Shaping a minibinder against membrane protein EE50

Our target is membrane protein EE50 from an unclassified Proboscivirus, possibly just one domain of it.

Target sequence: MKLTHHTGNLKIFIYCCVFFIYIALNQQKGVMSIQTITRTNIRNESVSLGGNITFGVNASNYQMVAWMHNSSQIIVHWDGGKHRVTRPNVKSETPTHITILNAGFNDSGLYTLIVFTNLSSTKYFFLNVNGTDGI

Starting binder sequence: MEVYSLEIDYDDDKKKEKLEIPIKTKEKSAYFKIDGFTIFAFKSKNRYQFAVVKGDRSYKVKPKKLN

Predicted starting complex, target first:
């Protein structure tokens, strides 16, 4: 922040406050809209640290499947020919299911399943990796 | 190269966005990351289908081939 003039500092402060309020309102509106209009059905899953877990959906006639973790990393991709799995502790023998082996805390988070049949559908799973007793 | 315009409908905001997606014609499937969206494209019967996700939300899109 540049400290130049008494009047200049006041204008910069007001602009920053208005900008931050705008950002905060947009973030809140986005979250409220998701919860109010489209109730995202997130399936909660839980596994103990070091354990194995499999989750997914029963689907048929799918032509493409993808799994994302934390809305950023694509960890499974299958398109009818190629089947790519990008994490060493992840298996996906059936494309619509994912298996996490020897789960660590960094495996926790949102998993997004995208399935293409004659149209696309999206499912959400939240994995919580729990510590051991005494931690 | 095929170019698609995806009209994303924010049902709860009465707001629509357009994204232009270039796809090489030989690819069966692809994904793109644009403005926080992840866009999946899959070619079936010589036509691309699209899925658009951001955060814990998916969006309906109306695709239009531009070329």
């Amino acid at each position: 922040m540049k400290l130049t003039h008494h009047t200049g500092n006041l204008k910069i402060f007001i602009y920053c406050c208005v900008f931050f309020i705008y950002i905060a309102l947009n973030q809140q509106k986005g979250v409220m809209s998701i919860q109010t209009i489209t109730r995202t059905n997130i399936r909660n899953e839980s596994v103990s640290l070091g354990g194995n877990i499999t989750f997914g959906v029963n689907a048929s006639n799918y032509q493409m499947v993808a799994w994302m973790h934390n809305s950023s990393q694509i960890i499974v991709h299958w398109d009818g020919g190629k089947h790519r799995v990008t994490r060493p502790n992840v298996k996906s023998e059936t494309p619509t299911h994912i298996t996490i082996l020897n789960a660590g805390f960094n495996d926790s988070g949102l998993y997004t399943l995208i399935v293409f049949t004659n149209l696309s559908s999206t499912k959400y799973f939240f994995l919580n990796v729990n510590g051991t007793d005494g931690i | 190269m095929e170019v698609y315009s995806l009209e994303i409908d924010y049902d709860d905001d009465k707001k629509k966005e357009k994204l232009e997606i270039p796809i090489k014609t030989k690819e069966k499937s692809a994904y793109f990351k644009i403005d926080g969206f992840t866009i999946f494209a899959f070619k079936s019967k010589n036509r691309y289908q699209f899925a658009v996700v951001k955060g814990d939300r998916s969006y309906k899109v109306k695709p239009k081939k531009l070329n």

Nobody has measured binding here, and every structure and outcome we discuss is a computed prediction.

We begin with a candidate that changes the binder's aspartate 12 to serine, aspartate 13 to glutamate, tyrosine 31 to phenylalanine and lysine 33 to tyrosine. The model says these swaps leave the interface about as strong as it was. Position 13 loses its hydrogen bond to the target's Ser33, while Phe31 keeps the packing on target Ile74 and adds His77. Position 33 still bonds to the backbone of target Ser72. Small gains and losses may cancel, and we keep the starting design.

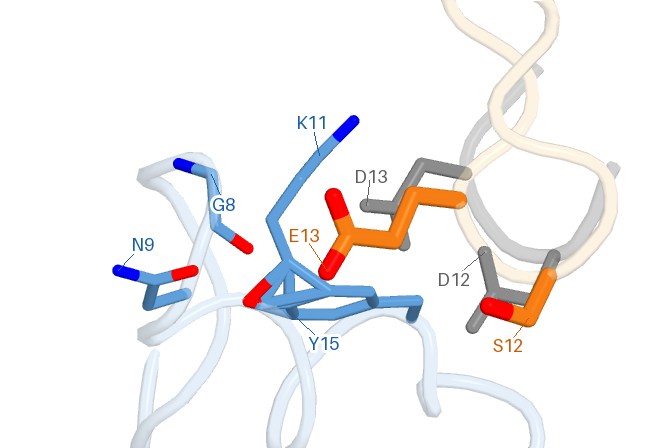
Aspartate 12 to serine and aspartate 13 to glutamate near target Gly8, Asn9, Lys11 and Tyr15, with the old binder overlaid on the new pose, old side chains gray, new ones orange and target residues blue. In every panel, a dashed line is a polar contact in that particular model; only those that persist from model to model count as bonds in the text.

Now take the binder's phenylalanine 40 to tyrosine. This swap should make binding far weaker. The original ring sits on a strand, against a hydrophobic patch made of the target's Met64, Ala66, Met68, Ile74, Ile114 and Phe116. With tyrosine, the model cannot place the binder confidently. The only addition is a hydroxyl, so we can infer that the patch has no room or no hydrogen-bond partner for it.

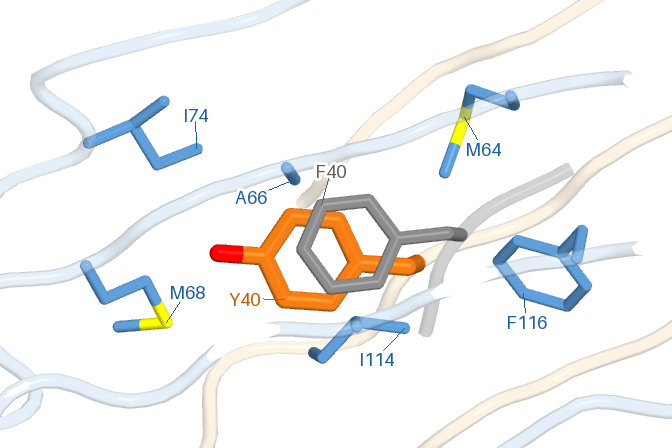
Phenylalanine 40 to tyrosine among target Met64, Ala66, Met68, Ile74, Ile114 and Phe116.

Next comes phenylalanine 50 to arginine, on the binder's neighboring strand. It is probably far looser than the best design so far, and no reliable complex emerges. Phe50 only grazes the target's Phe116 and Ser120, so its contacts don't explain such a loss. Perhaps the ring supports the binder's own fold.

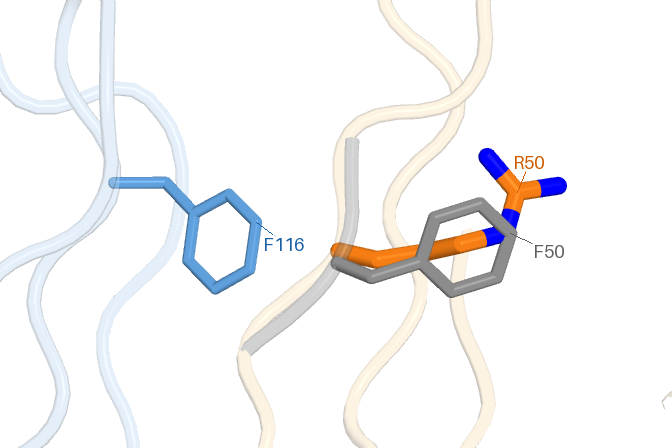
Phenylalanine 50 to arginine near target Phe116, overlaid on the earlier design's pose.

Our next candidate changes aspartate 12 to phenylalanine, lysine 28 to arginine, phenylalanine 40 to tyrosine and serine 58 to alanine. The computed verdict is strongly destabilizing for binding. Originally, Lys28 bonds to the backbone of target Asp79 and Ser58 rests on target Thr122, but the new arrangement is too uncertain to read. Tyr40 does comparable damage alone, so we learn little about its companions.

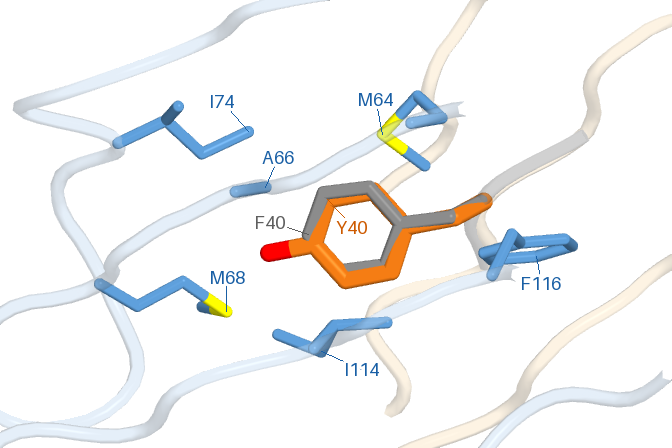
Phenylalanine 40 to tyrosine, overlaid on the earlier pose beside target Met68, Ile74, Ile114 and Phe116.

Consider the binder's phenylalanine 42 to valine. According to the prediction, it holds the target no better or worse. Valine packs on the target's Gln63, Met64 and Phe116, just as the ring does, and nearby the binder's Ser29 and Tyr31 pick up packing on target Asp79 and His77. A smaller hydrophobic side chain apparently suffices here, though we stay with phenylalanine.

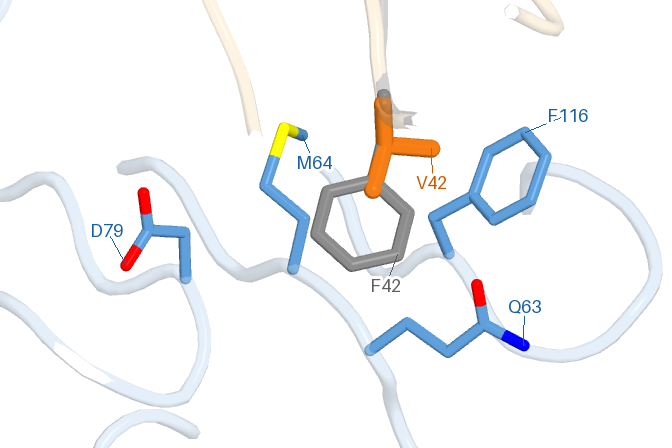
Phenylalanine 42 to valine with target Gln63, Met64, Asp79 and Phe116.

Here we combine lysine 28 to isoleucine, phenylalanine 40 to tyrosine, phenylalanine 50 to tyrosine and alanine 51 to serine. Predicted binding is judged far worse, with no dependable placement on the target. The binder's Ala51 normally lies against target Phe116, so this candidate adds hydroxyls at several nonpolar positions around that ring. Tyr40 could again account for the whole loss.

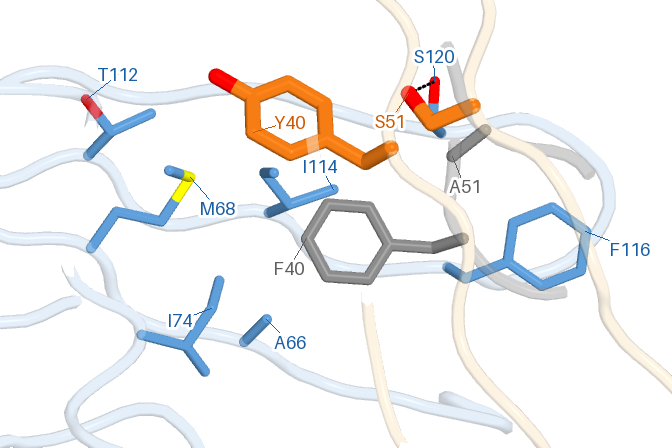
Phenylalanine 40 to tyrosine and alanine 51 to serine near target Ile74, Ile114, Phe116 and Ser120.

We turn to threonine 38 to valine with arginine 57 to lysine. The model finds the interface about equally strong, although the binder shifts. Valine is close to threonine in shape and still packs on the target's Met68. Position 57 bonds to target Tyr124 through the backbone, which lysine offers just as well. Neither swap is kept.

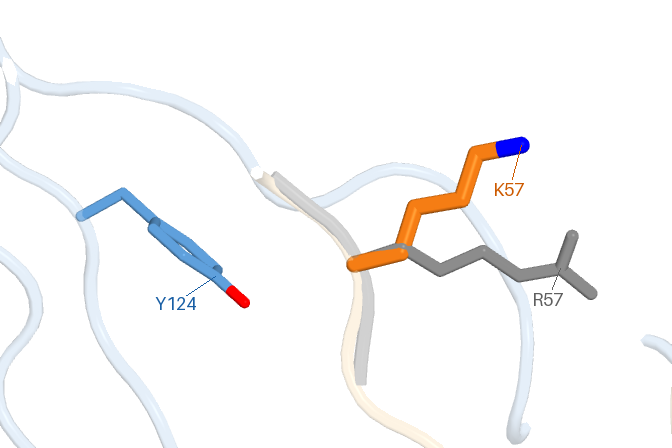
Arginine 57 to lysine beside target Tyr124, with the old binder overlaid on the new pose.

Now we change aspartate 56 to alanine, in a binder loop. This should make no real difference to binding. Both side chains pack on the target's Tyr124, which suggests that the carboxylate adds little in this setting. The starting design remains the best design so far.

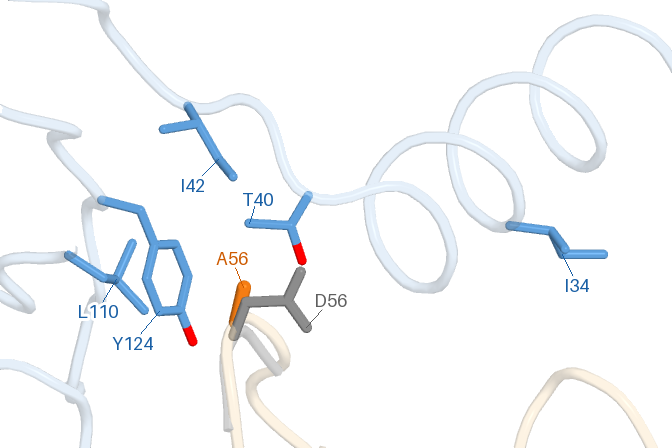
Aspartate 56 to alanine near target Ile42, Leu110 and Tyr124.

The next candidate carries only phenylalanine 50 to tyrosine. It is probably looser than the best design so far, and the model is unsure where it sits. The loss is smaller than with arginine, so keeping a ring may help. Both replacements add polarity, which could disturb the binder's own packing, but the faint contacts with the target cannot tell us.

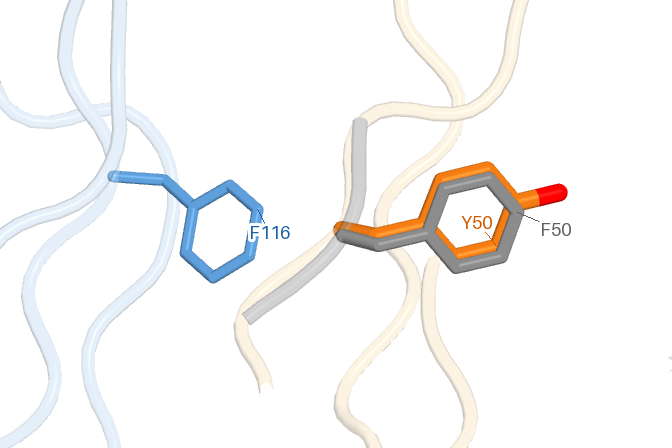
Phenylalanine 50 to tyrosine near target Phe116, overlaid on the earlier design's pose.

Take aspartate 12 to methionine together with phenylalanine 42 to leucine. The computed verdict is neutral for binding. The binder moves, and its Met12 finds no lasting partner, but Leu42 still meets the target's Gln63, Met64 and Phe116. As with valine, a nonaromatic hydrophobic side chain seems adequate. We leave both swaps behind.

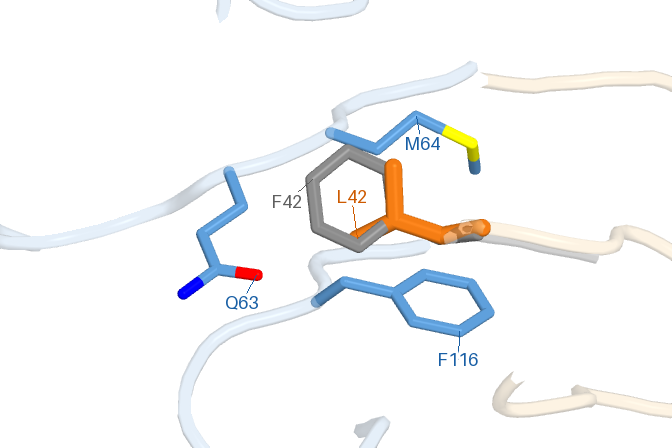
Phenylalanine 42 to leucine with target Gln63, Met64 and Phe116, the old binder overlaid on the new pose.

Now consider the binder's threonine 38 to tryptophan. According to the prediction, it is better at holding the target. Threonine packs only on target Met68, whereas tryptophan also covers Ser72 and Ile74 and hydrogen-bonds to the backbone of Ser71. The binder's Tyr31 gains target His77, while its Lys33 lets go of Ser72. Since valine brought no gain, reach probably matters here: the broad indole extends across the edge of the hydrophobic patch and brings a hydrogen-bond donor along. This becomes the best design so far.

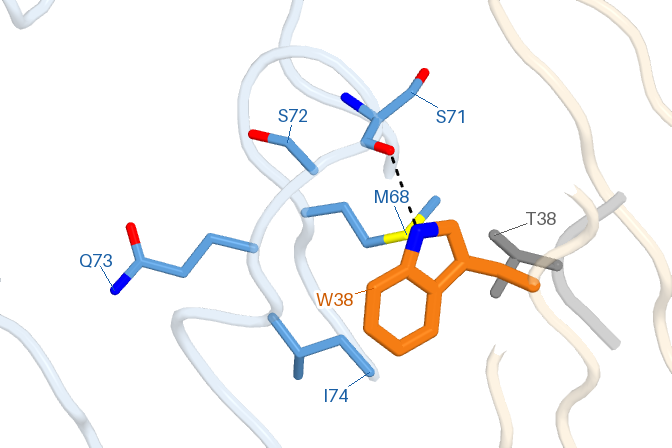
Threonine 38 to tryptophan against target Met68, Ser71, Ser72, Gln73 and Ile74.

On that design we change tyrosine 31 to aspartate, alanine 51 to glutamate, aspartate 56 to valine and serine 58 to glycine. The modelled binding is judged worse. Asp31 loses the packing on target His77, and Val56 gives up a salt bridge to target Arg39 and packing on Tyr124, touching Thr40 and Leu110 instead. Glu51 gains hydrogen bonds to the target's Ser120 and Thr122, but brings a charge against Ile114 and Phe116. Shielding that charge from water may cost more than the bonds repay, though we cannot separate the swaps.

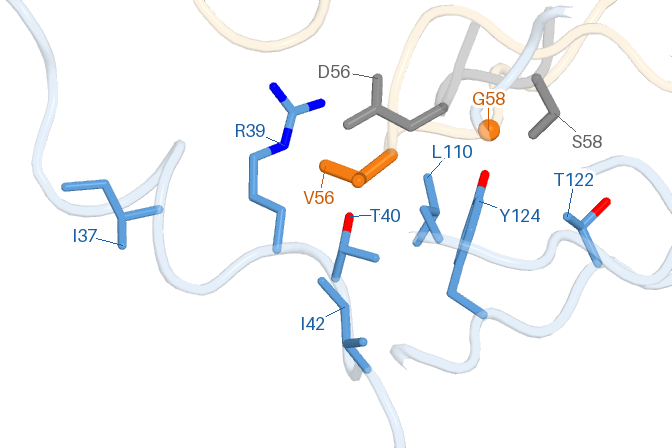
Aspartate 56 to valine and serine 58 to glycine near target Arg39, Thr40, Leu110, Thr122 and Tyr124.

Next we change aspartate 13 to lysine, lysine 28 to arginine, serine 44 to glutamine and lysine 64 to isoleucine. The model says the set strengthens the interface. Arg28 trades the backbone of target Asp79 for a hydrogen bond to Gln63, and the longer Gln44 reaches the backbone of target Thr117. The binder's Glu27 gains a salt bridge to target Lys82, though it also nears the like-charged Asp79, and some packing on target Met64 and Phe116 is lost. Binder positions 13 and 64 make no lasting contact. The new polar links are a plausible explanation, but no swap is isolated, and we carry all four forward.

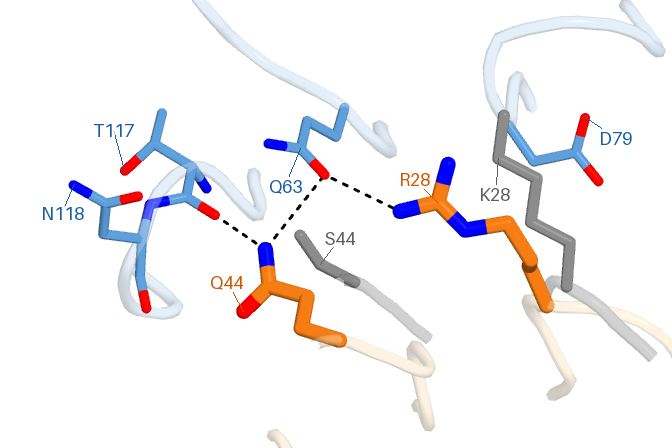
Serine 44 to glutamine and lysine 28 to arginine with target Gln63, Asp79, Thr117 and Asn118.

The following candidate changes glutamate 27 to aspartate, glutamine 44 to asparagine, phenylalanine 50 to leucine and arginine 57 to tyrosine. These swaps should make binding far weaker, and they yield no trustworthy complex. Shortening the binder's side chains at 27 and 44 could put target Lys82 and Thr117 out of reach. Phe50 is also replaced again, so the cause stays open.

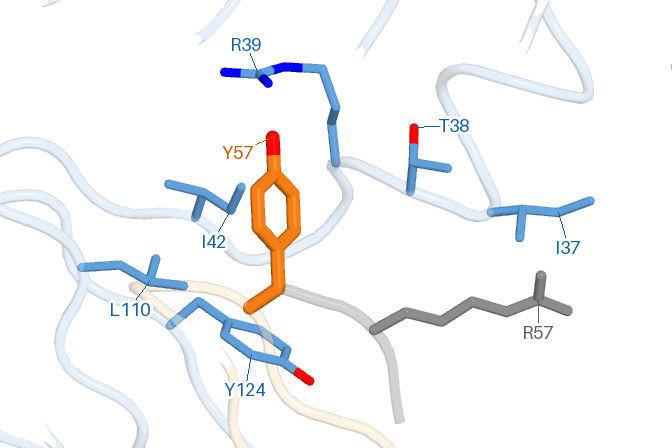
Arginine 57 to tyrosine, overlaid on the earlier pose near target Arg39, Ile42, Leu110 and Tyr124.

Now we try tyrosine 31 to histidine, tryptophan 38 to phenylalanine, phenylalanine 40 to tyrosine and phenylalanine 42 to tryptophan. This candidate is probably far looser than the best design so far, with its position unresolved. Phe38 lacks the indole nitrogen that can bond to target Ser71, and Trp42 may crowd its site. But Tyr40 is present too, and every candidate carrying it has suffered a large predicted loss.

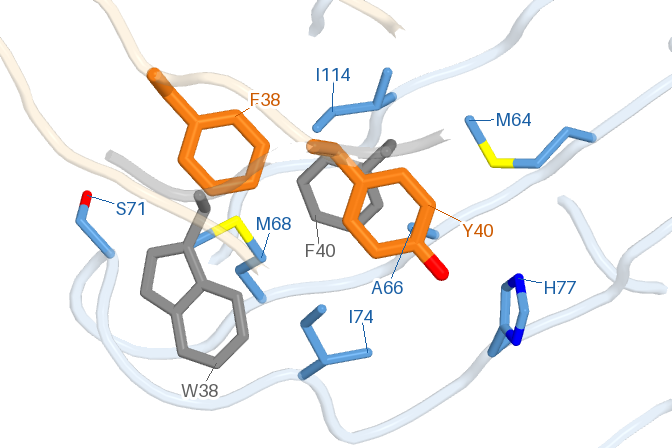
Phenylalanine 40 to tyrosine and tryptophan 38 to phenylalanine near target Met68, Ser71, Ile74 and Ile114.

Next is tryptophan 38 to threonine with glutamine 44 to lysine. The computed verdict is destabilizing for binding. Thr38 retains only target Met68, giving up Ser71, Ser72 and Ile74. Lys44 bonds to target Asn118 instead of Thr117, and the binder's Arg28 loses target Gln63. Some older contacts return, evidently without compensating. The result fits the earlier gain from tryptophan, although Lys44 may share the cost.

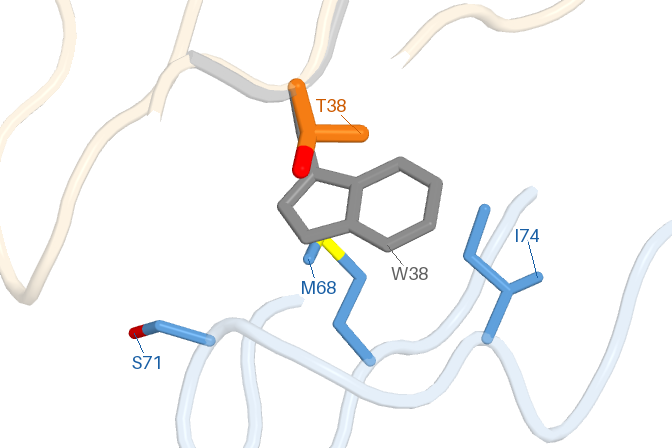
Tryptophan 38 to threonine by target Met68, Ser71 and Ile74, with the old binder overlaid on the new pose.

Consider tyrosine 31 to phenylalanine with serine 58 to threonine. According to the prediction, this binder is better at holding the target. Phe31 keeps the packing on target Ile74 and His77. Thr58 keeps serine's packing on target Thr122 and backbone bond to Tyr124, and adds hydrogen bonds to both residues. The backbone of the binder's Phe50 also bonds to target Ser120. Threonine favors strands and may hold its hydroxyl more steadily, making it the likelier contributor, but neither swap is tested alone. Both enter the best design so far.

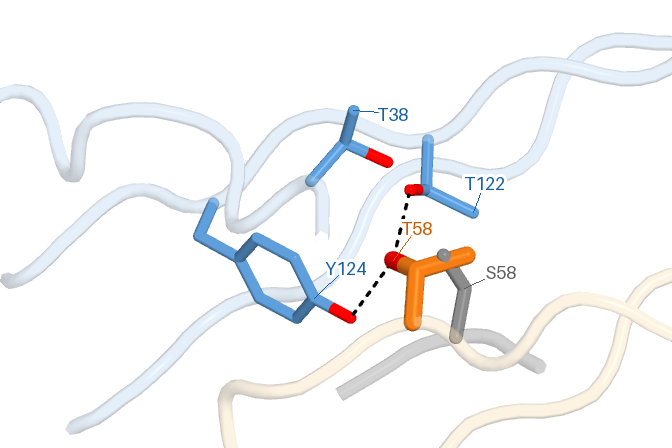
Serine 58 to threonine beside target Thr38, Thr122 and Tyr124.

We then change valine 3 to isoleucine and phenylalanine 42 to serine. Predicted binding is judged far worse. Position 3 has no lasting target contact either way, while Ser42 keeps target Phe116 but loses Gln63 and Met64. The binder shifts, gaining some contacts but breaking the bonds from its Arg28 to target Gln63 and its Thr58 to target Thr122. Valine and leucine were tolerated at 42, so serine is probably too small and polar, though an effect of Ile3 cannot be excluded.

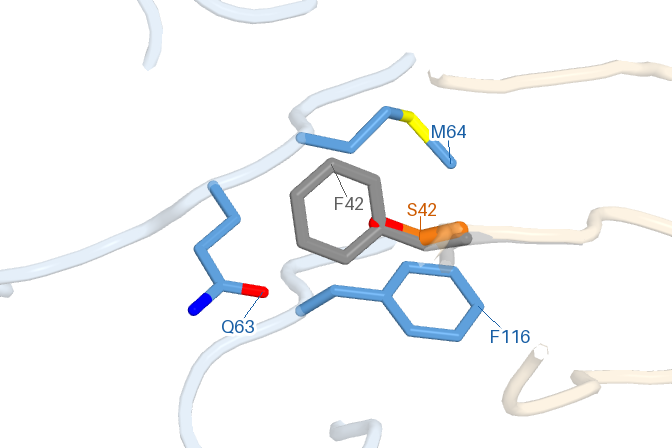
Phenylalanine 42 to serine with target Gln63, Met64 and Phe116, the old binder overlaid on the new pose.

The best design overall therefore carries Lys13, Arg28, Phe31, Trp38, Gln44, Thr58 and Ile64. It is predicted to bind far better than the start, with a confidently modelled interface.

Final binder sequence: MEVYSLEIDYDDKKKKEKLEIPIKTKERSAFFKIDGFWIFAFKQKNRYQFAVVKGDRTYKVKPIKLN

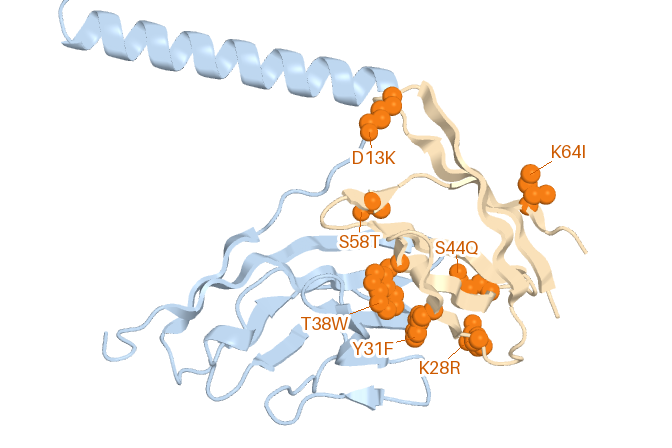
The whole final complex, with the target pale blue, the binder pale orange and side chains that differ from the start as orange spheres.

So what does this target want? The predictions favor binder strands that cover its hydrophobic patch around Met68, Ile74, Ile114 and Phe116. On the binder, that means phenylalanine at 40 in the center, tryptophan at 38 reaching toward target Ser71, and a hydrophobic side chain at 42, where phenylalanine, valine and leucine all serve. An aromatic ring at 31 and alanine at 51 accompany them.

Around that core, the predictions favor polar side chains that reach a partner, although the evidence comes from combined swaps: Arg28 to target Gln63, Gln44 to target Gln63 and Thr117, and Thr58 to target Thr122 and Tyr124, beside a backbone bond from position 57. They argue most clearly against tyrosine at 40 and against replacing Phe50, slight as its side-chain contact is. More tentatively, they disfavor serine at 42 and acidic side chains at 31 and 51.